User: The target is a bacterial carboxymuconolactone decarboxylase-like domain-containing protein.

Target sequence: MTSHYLLNNLSAVPLESASEAQALILNQAKKQVGFIPNMYSNMVNLPALLDTYLHGYGLFRESSDLTPAEQEVVFLAISKANNCHYCMAAHSTLAANYSGVAEDVLTAIRGGDVINDTKLAALYAMAVEVNDSRGRPDAASVRTFLQAGYTELHLLAIILAVSVKVLSNYSNHLFNTEVDDVFATYKIT

Starting nanobody, numbered sequentially: QVQLVESGGGLVQPGGSLRLSCAASGSISNLMEMGWYRQAPGEQRESVASMIFMLANRYADSVKGRFTISRDNAKNTVALQMNSLKPEDTAVYYCHAVIFQSGKLVDYWGQGTQVTVSS

Folding the sequences together gives this model.
């Protein structure tokens, strides 16, 4: 991995030195999980960026009509397509320990190999294609997605996921966000 | 080290409500999961409700719509609001946390609090 830090004047914002607006959002995140991920400390330099991310992320988790495993496959697909090493580490940790992604599926995604679960492969492929085509997937790809048992509403949920991951993947590129120790098992070197 | 202390159990009539609270002592940095399990006499311990890092809250099917898990940031506690209680909810309720420590996930358990739903 080539390390690249593009911002000369912005750095991680610790809670103890945060402005009122920043602290409000950081405390919301800490309330849920007891710590503030490195990504949030960077994103909160623009409070609207982190606030929008957290809102959209929560809505995707709660309202996408996808299982936790399927949600992780979508986030992994987008994050791998965008080369975000931070989000690959974080979502691989969730996939392996909590979301119920089978080990062979996670290994295939991380290695760029064939996913042997045909339904998850269709979901993964659609998420990659929506992201890479900027919302213009081929008709054949959409047909395969629907035939795998997904709906047109799931296609809109993928757009929501792409929006959420653009906020995180792109900010992580600009900050070269350091992977938190809790995610270090799945760090990409 | 993290220690978990439950409170709020007791005897309640069917249809009533209880609110359980779990206070965590120590630093809870890198908390990955916090929630509640229960065990009735002669039964295996089962997950009731969990808050998991960056995932939607999870509930056992038998409690969905009746129980709500939440976190009180001001007191560093996790609460379980239990509404529309049934005799089948009678059990010892245990607070549970999973914390990333020294490169691995470590489970912590409370001592449990009794909930009895009876006329």
């Amino acid at each position: 991995m080539t390390s690249h830090y593009l911002l000369n004047n912005l750095s991680a914002v610790p809670l103890e030195s945060a402005s009122e607006a920043q602290a409000l959002i950081l405390n919301q995140a800490k309330k849920q999980v007891g710590f503030i991920p490195n990504m949030y400390s960077n994103m909160v330099n623009l409070p609207a960026l982190l606030d929008t991310y957290l809102h959209g992320y929560g809505l995707f988790r709660e309202s996408s009509d996808l299982t936790p495993a399927e949600q992780e496959v979508v986030f992994l697909a987008i994050s791998k397509a965008n080369n975000c090493h931070y989000c690959m580490a974080a979502h691989s940790t969730l996939a392996a320990n909590y979301s119920g992604v089978a080990e062979d599926v996670l290994t295939a995604i991380r290695g760029g190999d064939v996913i042997n679960d045909t339904k998850l492969a269709a979901l993964y492929a659609m998420a990659v294609e929506v992201n890479d085509s900027r919302g213009r997937p081929d008709a054949a790809s959409v047909r395969t997605f629907l035939q795998a048992g997904y709906t047109e509403l799931h296609l809109l949920a993928i757009i929501l996921a792409v929006s959420v991951k653009v906020l995180s993947n792109y900010s992580n590129h600009l900050f070269n966000t350091e992977v938190d120790d809790v995610f270090a098992t799945y760090k990409i070197t | 080290q993290v220690q978990l202390v439950e409170s709020g159990g007791g005897l309640v009539q069917p249809g009533g409500s209880l609110r359980l609270s779990c206070a965590a002592s120590g630093s809870i940095s890198n908390l990955m999961e916090m929630g509640w399990y229960r065990q009735a006499p002669g039964e295996q311990r089962e997950s009731v409700a969990s808050m998991i890092f960056m995932l939607a809250n999870r509930y056992a099917d038998s409690v969905k719509g009746r129980f709500t898990i939440s976190r009180d940031n001001a007191k560093n506690t996790v609460a379980l609001q239990m509404n529309s209680l049934k005799p089948e909810d009678t059990a010892v309720y245990y607070c549970h946390a999973v914390i990333f420590q020294s490169g691995k996930l470590v489970d912590y358990w409370g001592q449990g609090t009794q909930v009895t739903v009876s006329s």

Advisor: All structures and binding effects here are computed predictions, with no assay behind them.

User: The first candidate carries N30A and M54W. Binder N30 grazes target F35 and V182, while M54 rests against target Y40 and Y57. How would you describe the impact on binding?

Advisor: Negative, by prediction. W54 keeps its backbone hydrogen bonds and reaches target V33, F35, L94 and F183, but binder L31, E33 and F53 each lose a contact. The large ring may displace its neighbours.

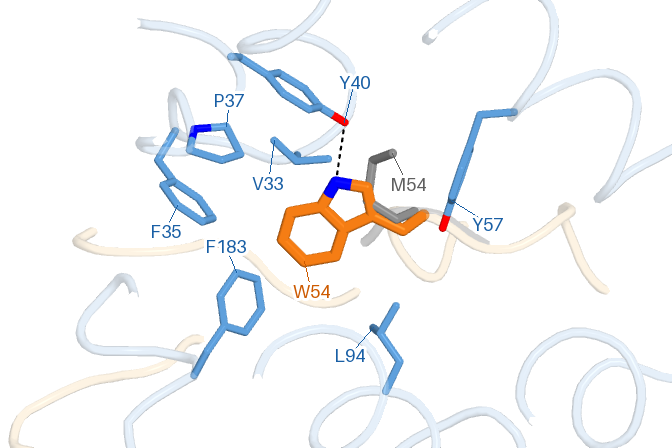
M54W amid target V33, F35, Y57 and L94, with the old side chain gray, the new orange and target residues blue. These views use one predicted model apiece and draw its polar contacts as dashes; only those that persist from model to model count as bonds in the text.

User: Binder E33 touches target Y98, and A56 brushes target R61 and E62. Is the E33F and A56V candidate tighter or looser than the start?

Advisor: Much looser, as modelled. No reliable binding arrangement emerges, so contacts cannot explain why.

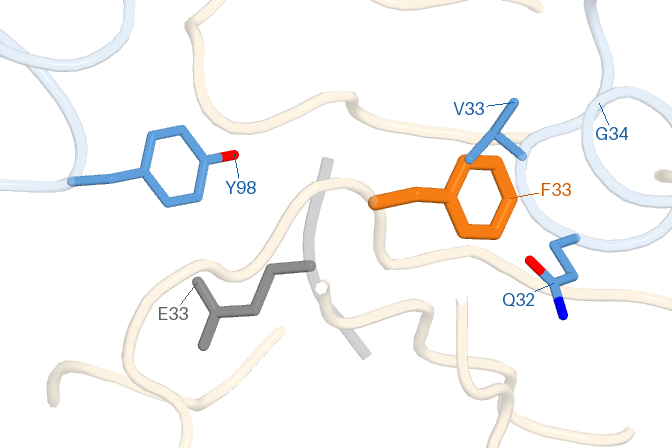
E33F near target V33 and Y98.

User: Tell me whether N30K and M54L, beside target F35 and Y57 respectively, affect binding.

Advisor: They seem to: predicted binding improves, making this the current lead. K30 forms a salt bridge with target D181, and L54 trades target Y40 for V33 and L94. Either charge pairing or a better hydrophobic fit could be responsible.

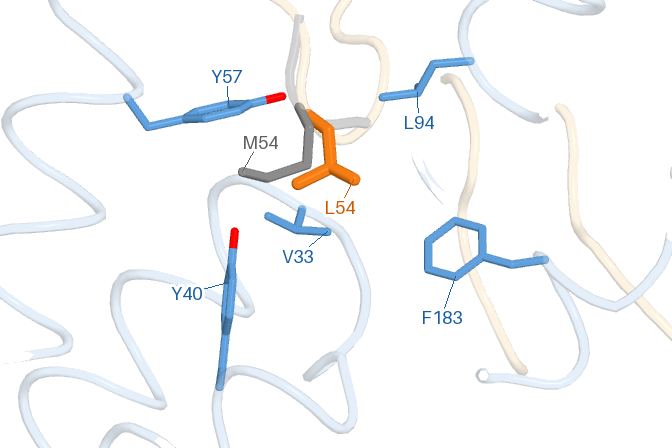
M54L among target V33, Y40, Y57 and L94.

User: Binder A56 now leans on target R61, and V98 hardly reaches target Y98. What is the impact of A56P with V98D?

Advisor: Positive, by prediction, and both join the current lead. P56 stays against target R61, while D98 hydrogen-bonds to target Y98. That bond, or a loop stiffened by proline, may outweigh contacts lost by binder L54 and R71.

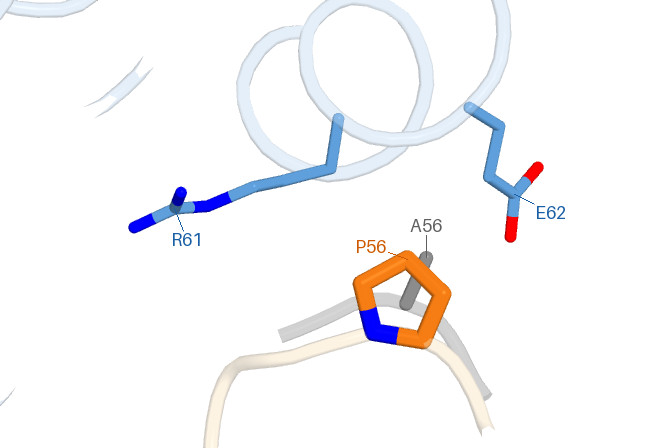
A56P beside target R61 and E62.

User: Binder E33 touches target Y98, whose backbone accepts a hydrogen bond from binder R58. Do E33R and R58A make binding tighter or looser?

Advisor: Neither; predicted affinity roughly matches the current lead, which stays. R33 still touches target Y98, but the hydrogen bonds from binder positions 58 and 98 disappear. New packing against target Y57 and S99 may compensate.

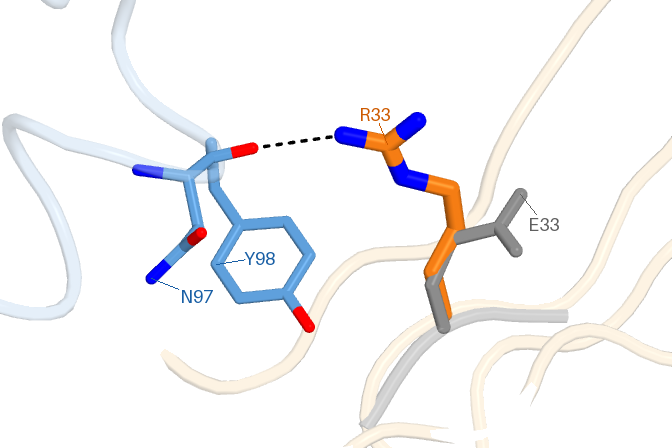
E33R beside target N97 and Y98.

User: Binder F53 nestles among target V33, F35, L94, Y98 and F183, and binder D98 bonds to that tyrosine. Do F53M and D98M affect binding?

Advisor: They seem to: modelled binding weakens. M53 loses target F35 and Y98, and M98 offers packing in place of a hydrogen bond. Methionine probably covers this aromatic patch less well, though the missing bond could also matter.

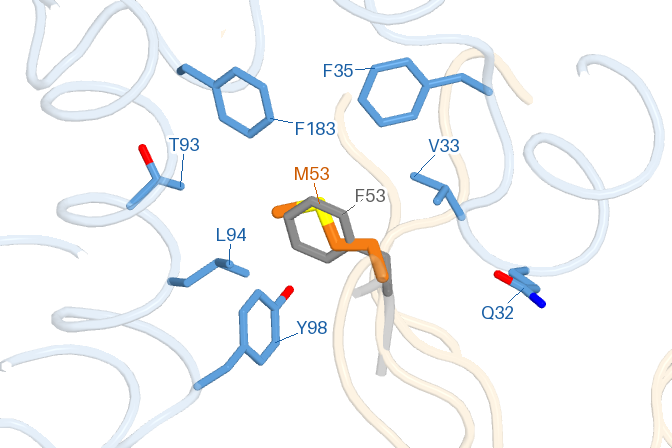
F53M among target V33, F35, L94, Y98 and F183.

User: Binder I52 contacts target Y98, while L54 touches target L94 and bonds through its backbone to target Y57. How would you describe the impact of I52L with L54F?

Advisor: Negative, the predictions suggest. Those contacts persist and F54 adds target P37 and F183, so the contacts leave the decline unexplained.

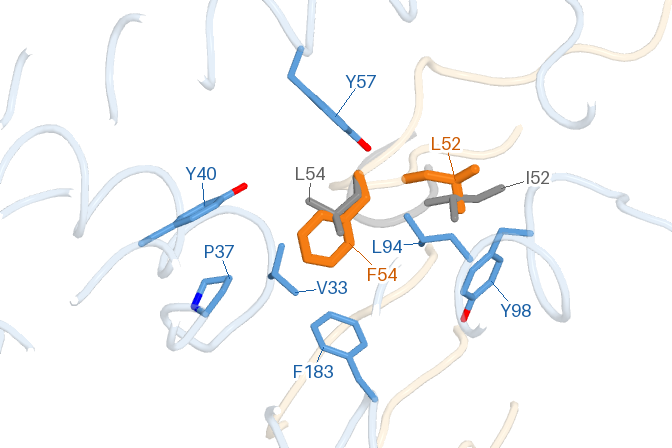
I52L and L54F near target P37, L94, Y98 and F183.

User: Binder I52 and F53 both lie against target Y98. Relative to the current lead, is I52F with F53W tighter or looser?

Advisor: Far looser, as computed. F52 retains target Y98, but W53 leaves target L94, Y98 and F183, lying against V33, F35 and P37. Two enlarged neighbours may not fit this space together.

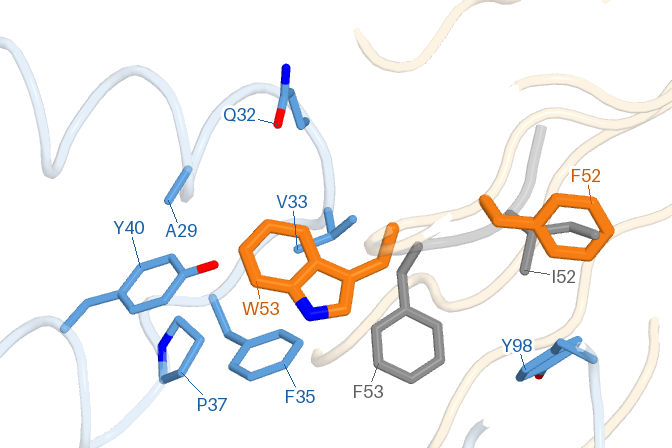
I52F and F53W near target V33, F35, P37 and Y98.

User: Binder K30 pairs with target D181 and touches F35 and V182; binder P56 meets target R61. Tell me whether K30G and P56T affect binding.

Advisor: They seem to: predicted binding weakens sharply. G30 merely skims target V182, while T56 touches target R61 and E62. Losing lysine's contacts probably hurts, and both substitutions may loosen their loops.

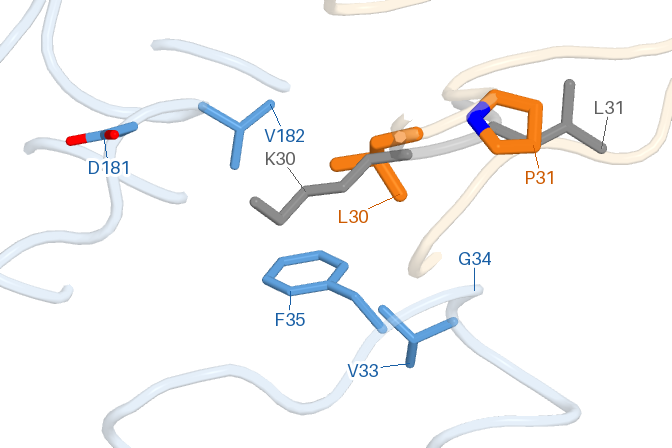
K30G beside target F35, D181 and V182.

User: What impact do K30L and L31P have, replacing that same lysine and a leucine that only brushes target V33?

Advisor: Negligible, by prediction, so neither is kept. L30 lacks the salt bridge but lies against target G34, F35 and V182, while P31 makes no lasting contact. Hydrophobic packing, including gains at binder positions 53 to 55, may replace the charge pair.

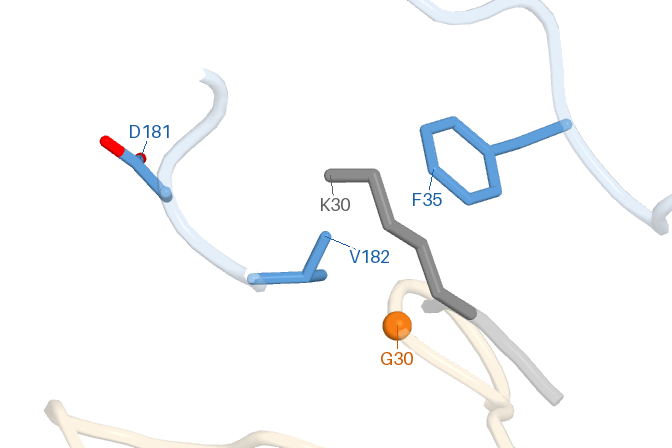
K30L and L31P near target V33, F35, D181 and V182.

User: Binder L55 touches target R61 and Y98, and R58 bonds to that tyrosine's backbone. Is L55N with R58D tighter or looser?

Advisor: Neither; expected affinity is about level, and the current lead stands. N55 hydrogen-bonds to target Y57, D58 scarcely reaches target P68, and binder L31 gains a backbone bond to target V33. The new bonds plausibly offset the losses.

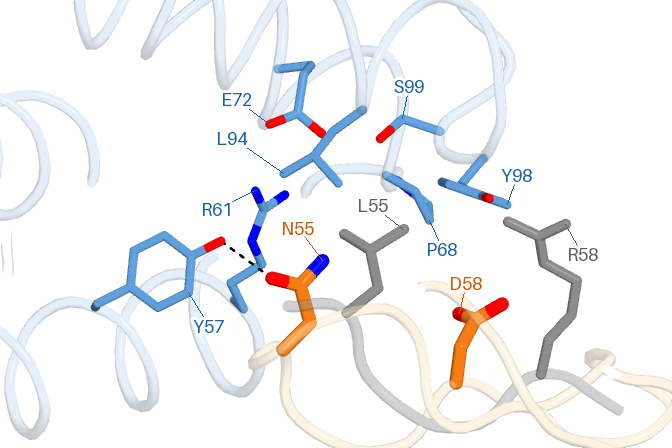
L55N and R58D near target Y57, R61, P68 and Y98.

User: Binder I52 rests on target Y98, and P56 on target R61. Do I52V and P56G affect binding?

Advisor: Apparently: computed binding weakens. V52 keeps its partner, but G56 has no stable contact. Glycine's flexibility may cost more than neighbouring residues gain, though the shorter valine could contribute.

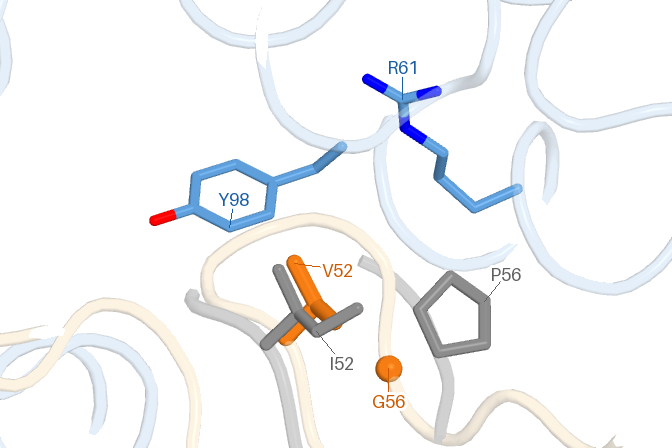
I52V and P56G with target R61 and Y98.

User: Binder L54 touches target L94, while L55 spans target R61 and Y98. How would you describe the impact of L54F with L55W?

Advisor: Strongly negative, as modelled. F54 shifts to target Y40 and Y57. W55 keeps target R61, adds P68 and S99, and bonds through its backbone to target Q32. The rings abandon target L94 and Y98, perhaps because they are too bulky for the leucines' places.

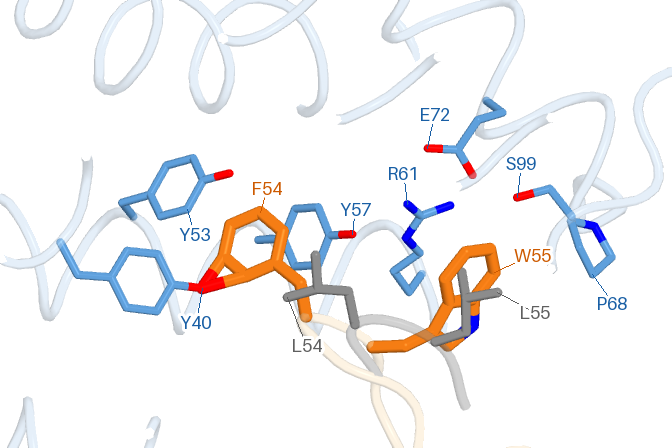
L54F and L55W among target Y40, Y57, R61, P68 and S99.

User: Binder K30 and F100 both engage target D181 and V182. Is the K30S and F100Y candidate tighter or looser?

Advisor: Looser, by prediction. Y100 keeps its packing and hydrogen-bonds to the backbone of target D181, but S30 only grazes target V182. The added bond probably cannot repay lysine's lost salt bridge and packing.

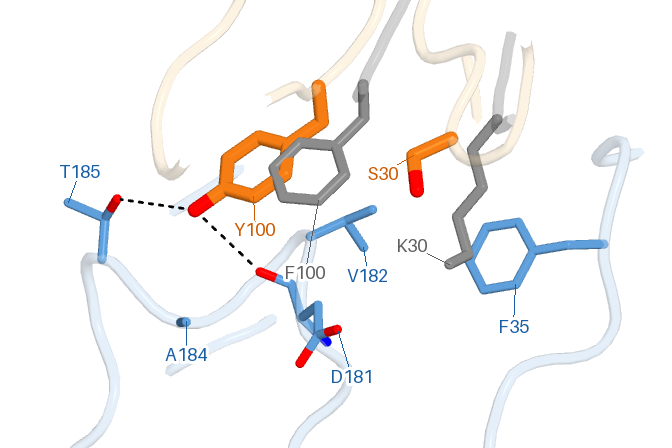
K30S and F100Y near target F35, D181 and V182.

User: Binder M32 touches target Y98 and V182, and binder E33 shares that tyrosine. Tell me whether M32L and E33A affect binding.

Advisor: They seem to: predicted binding improves, and this becomes the current lead. L32 keeps target V182 and A33 keeps target Y98, while binder F53, L54 and L55 gain target V182, F183 and L94 respectively. Shorter side chains may let that neighbouring loop settle closer.

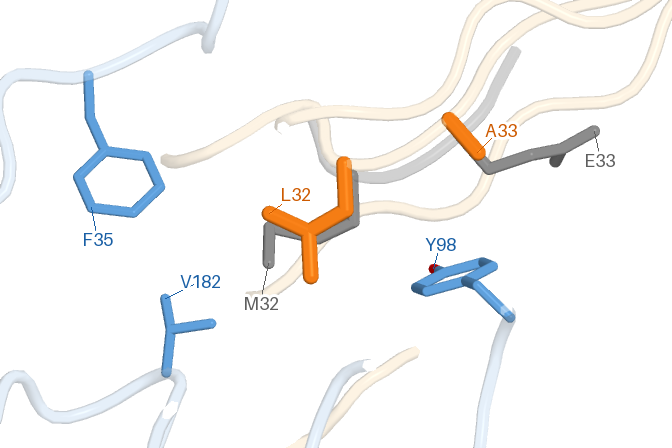
M32L and E33A near target F35, Y98 and V182.

User: Binder L32 rests on target V182, and F100 on target D181 and V182. What is the impact of L32W with F100M?

Advisor: Strongly negative, the predictions say. W32 adds target T93, Y98 and F183, but M100 hardly reaches target V182. Binder K30 loses its salt bridge, and F53 loses target L94 and Y98. Tryptophan may crowd F53 aside, while methionine seems a poor replacement for the ring at 100.

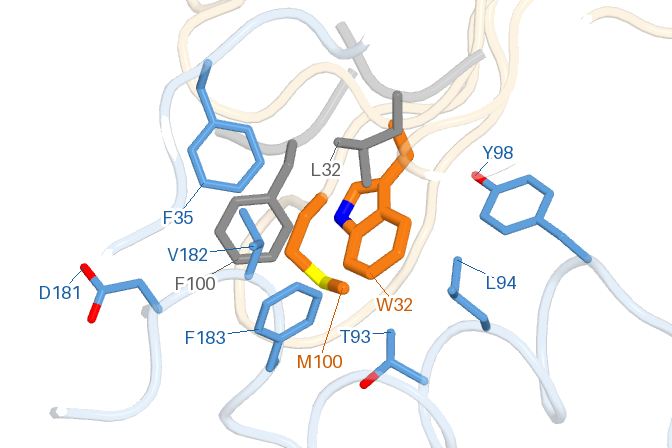
L32W and F100M among target T93, Y98, D181, V182 and F183.

User: Which design comes out best overall?

Advisor: The one carrying N30K, M32L, E33A, M54L, A56P and V98D. It is predicted to bind far better than the start, with a confidently modelled interface.

Its sequence: QVQLVESGGGLVQPGGSLRLSCAASGSISKLLAMGWYRQAPGEQRESVASMIFLLPNRYADSVKGRFTISRDNAKNTVALQMNSLKPEDTAVYYCHADIFQSGKLVDYWGQGTQVTVSS

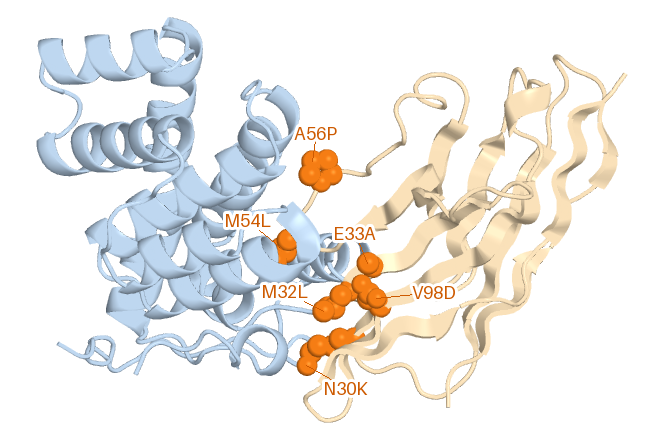
The final complex, with the target pale blue, the binder pale orange and side chains that differ from the start as orange spheres.

User: What does this target want from a binder?

Advisor: The predictions favor a closely fitted hydrophobic CDR2 loop, with binder I52, F53, L54 and L55 covering target V33, F35, L94, Y98 and F183, and binder P56 against target R61. Around target D181 and V182, they favor binder L32, F100 and a side chain at 30 long enough to pack, either lysine with its salt bridge or possibly leucine. Beside target Y98, they favor a small binder A33 and a hydrogen-bonding D98. Binder positions 55 and 58 appear to tolerate polar replacements when other bonds compensate.

They disfavor larger aromatics at binder positions 32, 33 and 52 to 55, methionine replacing F53 or F100, tiny residues at 30, and glycine, valine or threonine at 56. Because the substitutions come in pairs, each single-position preference remains an inference.